The starting design is a 93-residue minibinder that rests two of its helices against the addiction module toxin RelE. All structures and binding outcomes described here are computational predictions, and none has been measured.

Target sequence: MRVIAAKTLKDYAADYHQAEQALLSWYEEASAASWNSPNELKDQYRNASILTTKRGVFNIQGNTYSLIVDIEYRLKIAFVVWFGTHKQYDQIDAKTVSYVKAN

Starting design: SLLEKIQDNLEKVHDIWIEGGGSSPAVMEAIINAVDSFAKKELPLIPDVVEKYLNKLKALAKQGPSLTEVMDLLKDFFEEALKELEKIKRANQ

A model of the two together, with the target as the first chain:
Amino acid sequence: MRVIAAKTLKDYAADYHQAEQALLSWYEEASAASWNSPNELKDQYRNASILTTKRGVFNIQGNTYSLIVDIEYRLKIAFVVWFGTHKQYDQIDAKTVSYVKAN
Amino acid sequence: SLLEKIQDNLEKVHDIWIEGGGSSPAVMEAIINAVDSFAKKELPLIPDVVEKYLNKLKALAKQGPSLTEVMDLLKDFFEEALKELEKIKRANQ
């Protein structure tokens, strides 16, 4: 998948230093992946949630953090939308949150 | 491949918007130019699809769009572009 963007994840890692290695690992795994459907995404990330046909939620560093990603399966794009703690995730509408620049 | 070039252009558009700090007229002009230049170079066989979506992008630009709205329109453009190019390829087989 083309992950858009590595800078977005680096900016989140600057705000959440404890998540840096887990975010980097996710980036490397997603970049190497080629998901054709939500089922293939869930085959690789069994604990991921599929919120809509295009939106998935990944657990980062166990259940500590949540990463919201919009996936275009035909274009092989993973668009990073939102990242935060599990507590912050429970306080937002994950299905409708729009991209917000970190800091 | 064409897919990789499409991905590069979408990442370029994303970066223009982020570096510009929003959807100012100057930022949106740079985005429109990046898409137009790409389409003229890489999508010469589908001028009608290109024109349709460039007009939509110009109209969207006047509304002060979010990054999500810009990227969703461009994703729709490139999906339709790939479908139309696949039809042309099959018609020539």

Binder helix 1 lies across the target's strands. Its Asp8 and Glu11 form salt bridges with target Arg2, and its Gln7 hydrogen bonds to the target backbone. Along the same helix, Leu3 meets target Leu75, Leu10 meets target Ile77, His14 covers target Ile4 and Phe79, and Ile18 reaches Tyr99 in a target loop.

On binder helix 4, Leu67, Thr68 and Met71 gather around target Phe79 and Tyr99. Further along, binder Lys75, Phe78, Glu79, Lys83 and Glu86 face a mixed patch formed by target Glu72, Arg74 and Leu75. This design is the first baseline, the best design so far against which a trial is compared. All changes are made in the binder.

Trial 1 combines Leu3Tyr and Gln7Asn and is predicted to diminish binding sharply. In the baseline, Leu3 rests on target Leu75, while Gln7 lies against target Arg2 and Ile77 and hydrogen bonds to the backbone of target Leu75 and Lys76. The variant cannot be placed reliably, so its contacts are unknown. Asparagine may be too short to reach that backbone, or tyrosine too bulky for the leucine's place.

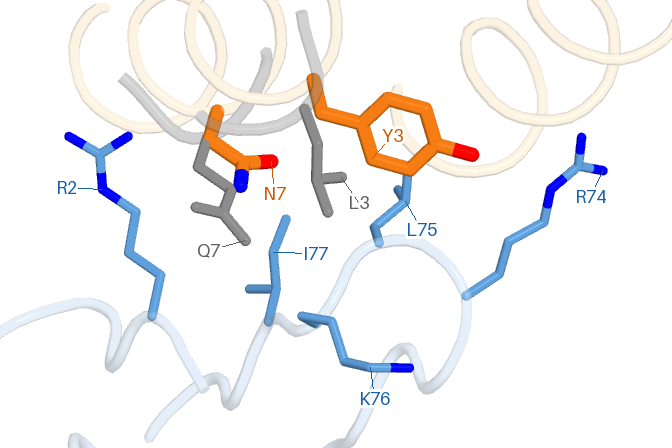
Gln7Asn and Leu3Tyr, with old side chains in gray, new ones in orange, and target Arg2, Arg74, Leu75, Lys76 and Ile77 in blue. Throughout, dashed lines are the polar contacts of just the one model drawn; the text follows the consensus of the predictions, so the two can differ.

Trial 2 introduces Glu4Asp, His14Arg and Thr68Leu, which together greatly diminish predicted binding. Glu4 only grazes target Arg2, but His14 covers target Ile4 and Phe79, and Thr68 hydrogen bonds to the backbone of target Tyr99. No dependable arrangement emerges for the variant. Arginine would bring a charge to a nonpolar patch, and leucine has no hydroxyl to offer the loop, so either could contribute.

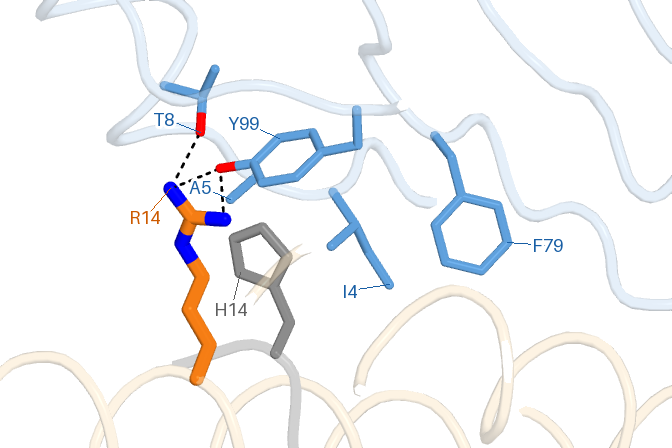
His14Arg among target Ile4, Ala5, Thr8, Phe79 and Tyr99.

With Leu10Lys, Leu67Tyr and Leu82Asp, trial 3 is also predicted to diminish binding severely. Beforehand, Leu10 sits on target Ile77, Leu67 sits on target Phe79 and Tyr99, and Leu82 brushes target Arg74 and Leu75. The new complex is too uncertain to read. Two leucines become charged and another becomes a larger aromatic residue, which could disturb both the interface and the binder's own packing.

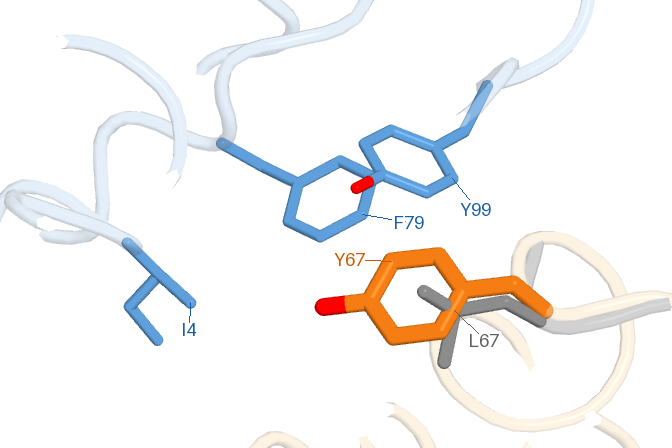
Leu67Tyr, laid onto the baseline's pose, beside target Ile4, Phe79 and Tyr99.

Trial 4 makes the single change Asp8Tyr, which is predicted to diminish binding. The aspartate's salt bridge with target Arg2 gives way to a glancing tyrosine contact, and binder Phe78 also loses its contact with target Leu75. An aromatic ring can stack against arginine, but here a negative charge appears to serve better.

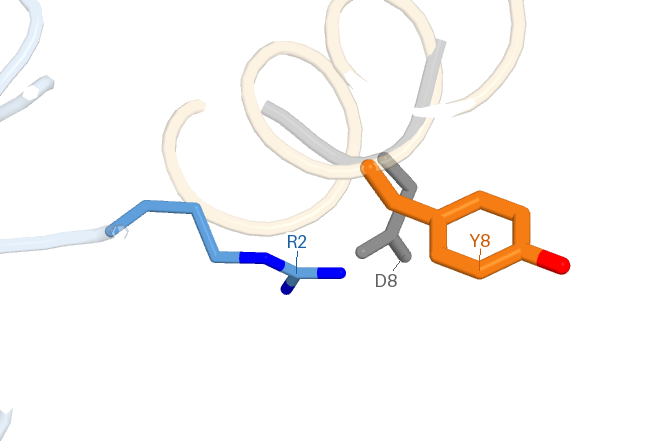
Asp8Tyr next to target Arg2.

In trial 5, Glu4Asp, Gln7Glu and Leu10Met are predicted to diminish binding by a wide margin. The original Glu4 skims target Arg2, Gln7 bonds to the target backbone, and Leu10 lies on target Ile77. The variant has no trustworthy placement to compare with these. Glutamate matches glutamine in length but lacks the amide that donates hydrogen bonds to backbone carbonyls, a plausible cause that cannot be separated from the other two changes.

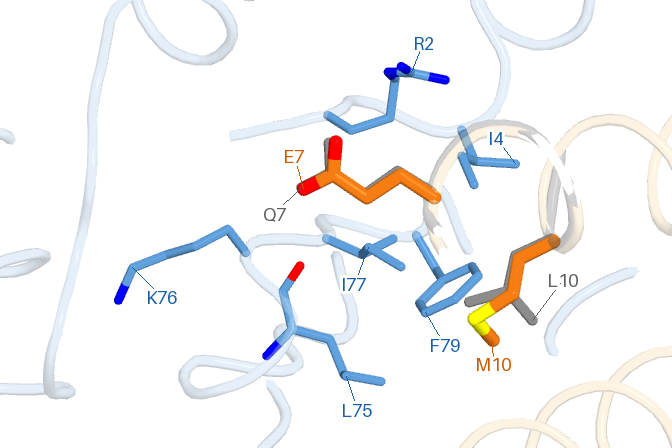
Gln7Glu and Leu10Met with target Arg2, Ile4, Leu75, Lys76, Ile77 and Phe79.

Met71Ile, in trial 6, leaves predicted binding about the same. Isoleucine rests on target Phe79 as methionine does, although binder Ile18 loses touch with target Tyr99. The position seems to accept either nonpolar shape, and the starting design remains the baseline.

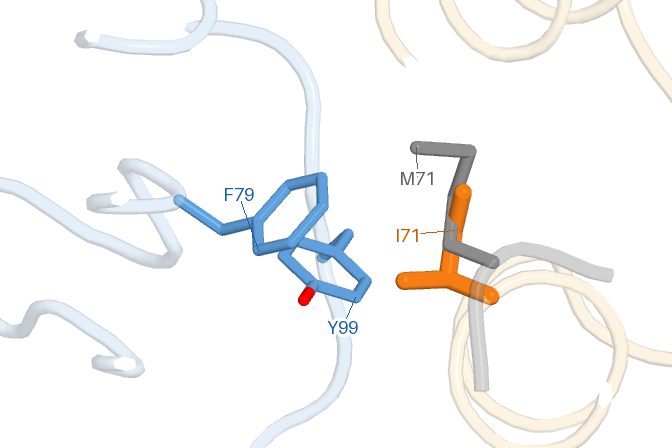
Met71Ile near target Phe79 and Tyr99.

Trial 7 brings together Ile18Thr, Glu79Asp and Lys83Gln, and is predicted to boost binding. Thr18 keeps the contact with target Tyr99. Asp79 is still near the like charge of target Glu72, but it trades contact with target Leu75 for packing and a salt bridge with target Arg74. Gln83 only brushes that arginine, removing the positive charge that lysine held beside it. Elsewhere, binder Thr68 gains contact with target Ser98, and binder Asp72 comes near target Asp70. Better charge matching around Arg74 may explain the gain, though no change is isolated. All three enter the baseline.

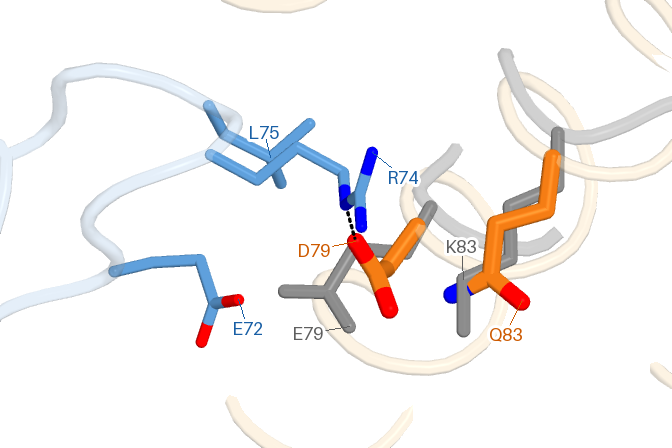
Glu79Asp and Lys83Gln facing target Glu72, Arg74 and Leu75.

Trial 8 pairs Leu67Ala with Phe78Trp, a combination predicted to diminish binding strongly. Where Leu67 lies on target Phe79 and Tyr99, alanine merely grazes target Val100. Trp78 retains the phenylalanine's contact with target Leu75. Binder Thr68 loses its hold on target Ser98 and Tyr99, and target Phe79 exchanges binder His14 for Lys75 as a partner. The losses cluster around position 67, suggesting that alanine is too small, although tryptophan may share the blame.

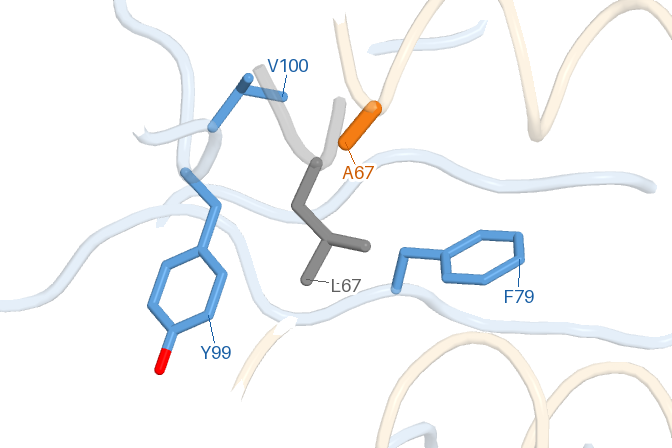
Leu67Ala with target Phe79, Tyr99 and Val100.

On its own in trial 9, Leu3Ala is predicted to diminish binding. Leucine reaches target Leu75, whereas alanine makes no lasting contact with the target. This nonpolar contact appears to matter even so close to the start of the binder chain.

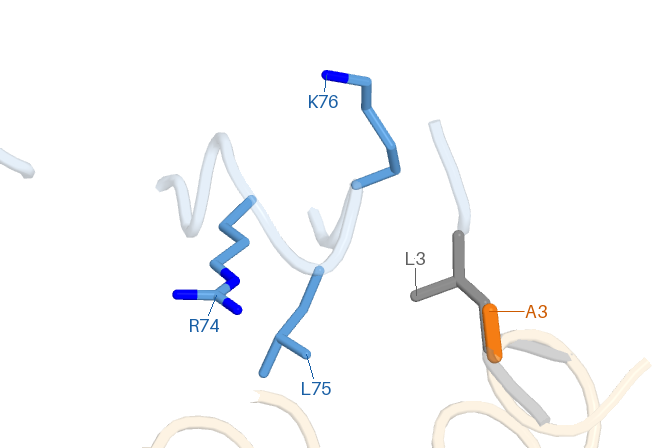
Leu3Ala opposite target Arg74, Leu75 and Lys76.

Trial 10 restores glutamate through Asp79Glu, and predicted binding is essentially unchanged. The side chain gives up its salt bridge with target Arg74 and returns to target Leu75, still close to target Glu72. Binder Gln83 now leans on Arg74, and binder Thr18 gains a backbone hydrogen bond with target Lys101. The aspartate's salt bridge therefore seems unnecessary for the gain in trial 7. The baseline keeps Asp79.

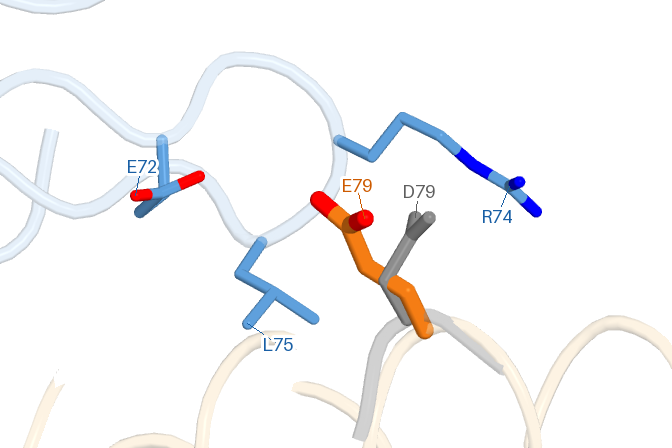
Asp79Glu beside target Glu72, Arg74 and Leu75.

Asp76Ser, in trial 11, makes no appreciable difference to predicted binding. Aspartate forms a salt bridge with target Lys54, while serine has no steady partner on the target. The pair may add little because water competes well for exposed charges. The change is not carried forward.

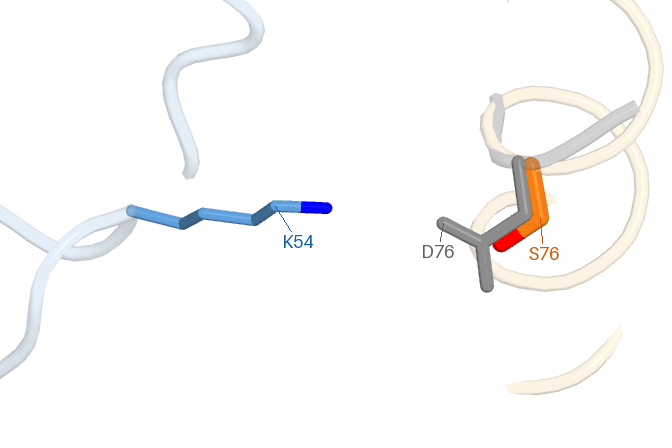
Asp76Ser and target Lys54.

In trial 12, His14Ala and Asp79Val are together predicted to boost binding. Alanine gives up the histidine's packing on target Ile4 and Phe79, retaining only a light touch on Ile4, which binder Met71 now also reaches. Valine loses the salt bridge but fits against target Glu72, Arg74 and Leu75, and no longer sets a negative charge beside Glu72. It probably suits the leucine and the hydrocarbon stems of the two charged residues, though the smaller residue at 14 may also let the helices settle. Both changes join the baseline.

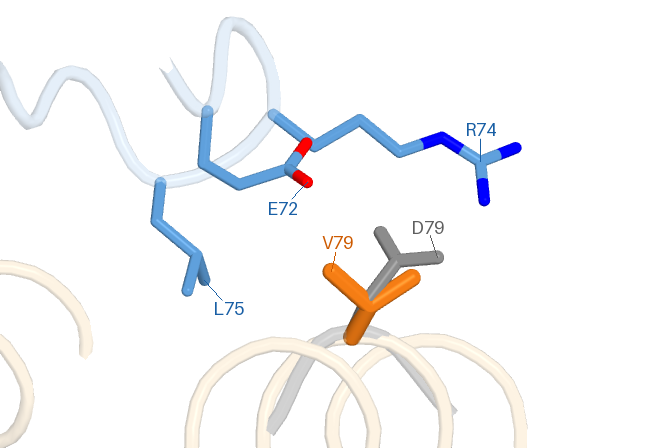
Asp79Val with target Glu72, Arg74 and Leu75.

Trial 13 tests Glu51Lys, Leu67Ile and Thr68Gly, which diminish predicted binding. Position 51, on binder helix 3, has no stable target contact in either form, and Ile67 still meets target Phe79 and Tyr99. Glycine, however, loses the threonine's contact with target Ser98 and its hydrogen bond to the Tyr99 backbone. Binder Ser66 also loses a hydrogen bond to Ser98, binder Met71 leaves target Ile4, and binder Thr18 switches from packing to hydrogen bonding with Tyr99. Glycine, which also tends to destabilize helices, is the likeliest cause but is not tested alone.

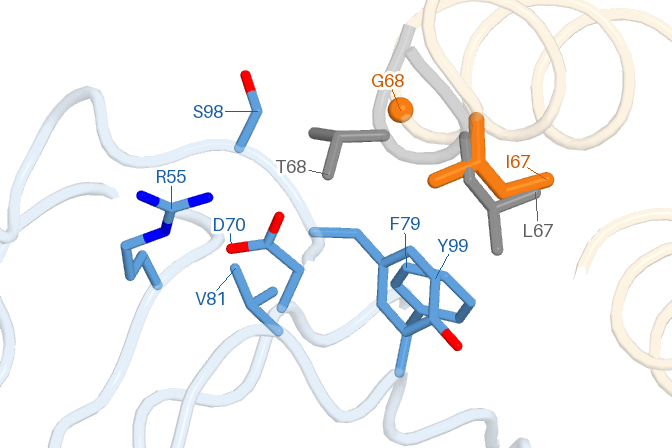
Thr68Gly and Leu67Ile amid target residues including Phe79, Ser98 and Tyr99.

Leu3Tyr and Val79Glu make up trial 14 and are predicted to diminish binding. Tyrosine leaves the leucine's place on target Leu75 and only skims target Arg74. Glutamate loses the valine's packing on target Glu72, Arg74 and Leu75 and brings back the like charge near Glu72. Both changes withdraw contact from Leu75, so either or both may be responsible.

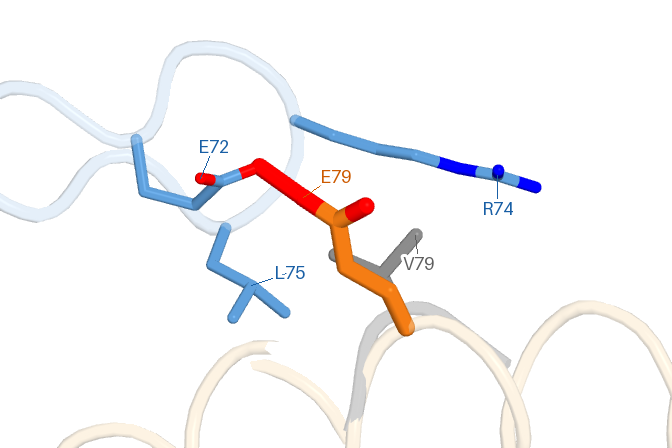
Val79Glu opposite target Glu72, Arg74 and Leu75.

Trial 15 tries Thr68Tyr alone, and it is predicted to diminish binding. The threonine's packing on target Ser98 and its bond to the Tyr99 backbone become faint contacts with target Arg55, Asp70, Ser98 and Tyr99. Binder Ser66 loses its hydrogen bond to Ser98, and the separation of binder Asp72 from the like-charged Asp70 apparently does not compensate. Tyrosine's hydroxyl probably sits too far from the helix to do the same job.

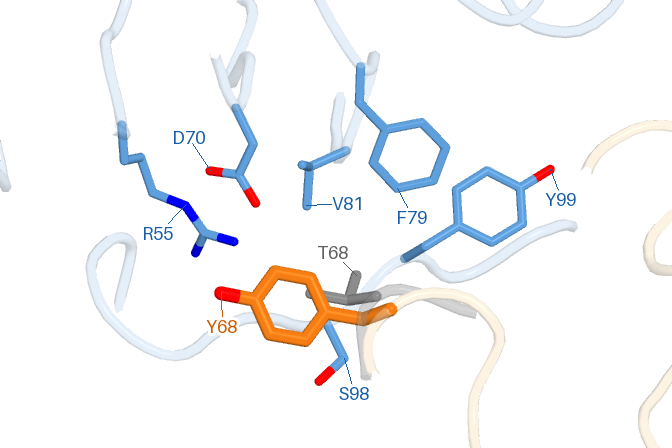
Thr68Tyr with target residues including Arg55, Asp70, Ser98 and Tyr99.

Trial 16 returns to the starting residue with Thr18Ile, which is predicted to boost binding. Both side chains lie against target Tyr99, and isoleucine does without the backbone hydrogen bond to target Lys101. A larger, wholly nonpolar side chain seems to suit the aromatic ring better, suggesting that trial 7 gains despite its threonine. Ile18 is carried into the baseline.

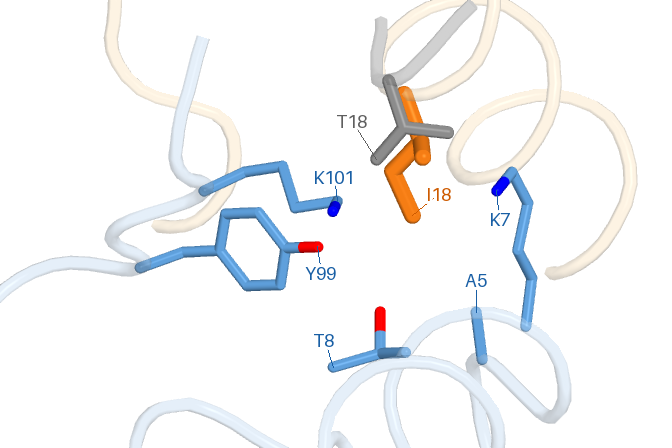
Thr18Ile near target Ala5, Lys7, Thr8, Tyr99 and Lys101.

Trial 17 repeats Thr68Tyr on this baseline, where it is again predicted to diminish binding. The contact with target Ser98 and the bond to the Tyr99 backbone yield to light touches on target Arg55, Asp70, Phe79, Ser98 and Tyr99, and binder Asp72 again parts from Asp70. The preference for threonine thus holds with either residue at binder position 18, and Thr68 stays.

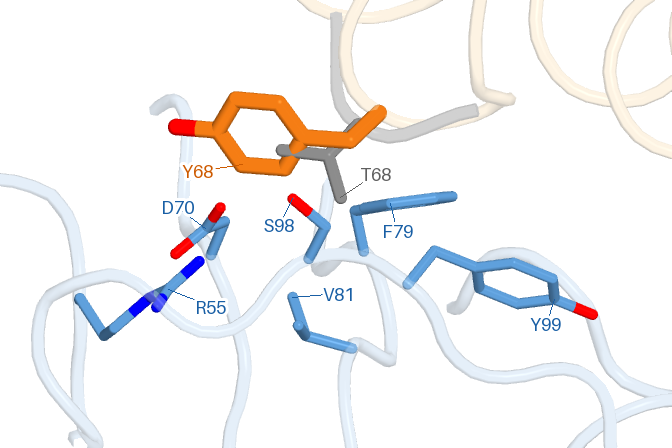
Thr68Tyr among target Arg55, Asp70, Phe79, Val81, Ser98 and Tyr99.

The best design overall is that of trial 16. It differs from the start by His14Ala, Glu79Val and Lys83Gln, which together are predicted to boost binding greatly, and its interface is modelled with confidence.

Final design: SLLEKIQDNLEKVADIWIEGGGSSPAVMEAIINAVDSFAKKELPLIPDVVEKYLNKLKALAKQGPSLTEVMDLLKDFFVEALQELEKIKRANQ

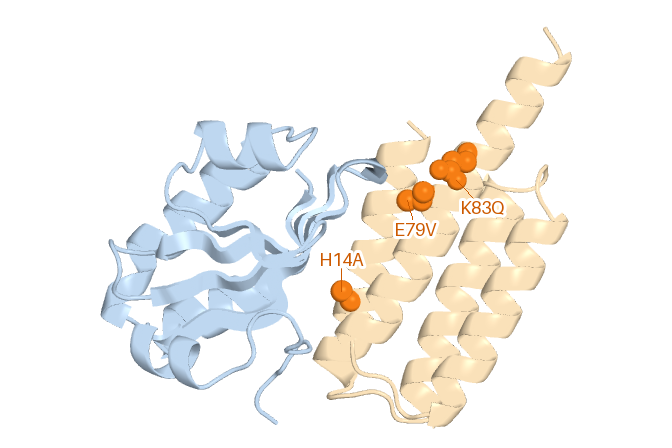
The whole final complex, with the target in pale blue, the binder in pale orange, and the side chains from His14Ala, Glu79Val and Lys83Gln as orange spheres.

Against this target, the predictions favor nonpolar cover over two neighboring areas. Binder Leu3, Phe78 and Val79 surround target Leu75, with binder Leu10 on target Ile77. Binder Trp17, Ile18, Leu67 and Met71 cover the area formed by target Ile4, Phe79 and Tyr99. Single changes support leucine over alanine at 3 and isoleucine over threonine at 18, while 71 accepts methionine or isoleucine. Alanine at 14 and uncharged residues at 79 and 83 are also favored, though that evidence comes from combined changes.

The favored polar contacts are an acid at binder position 8, which joins Glu11 at target Arg2, and threonine at 68, bonding to the backbone of target Tyr99. Glutamine at 7 probably belongs with them, whereas the salt bridge from 76 appears dispensable. The predictions argue against tyrosine at 8 or 68 and, less directly, against shortening or charging Gln7, shrinking Leu67, placing glycine at 68, or putting charges where the binder meets the target's nonpolar side chains.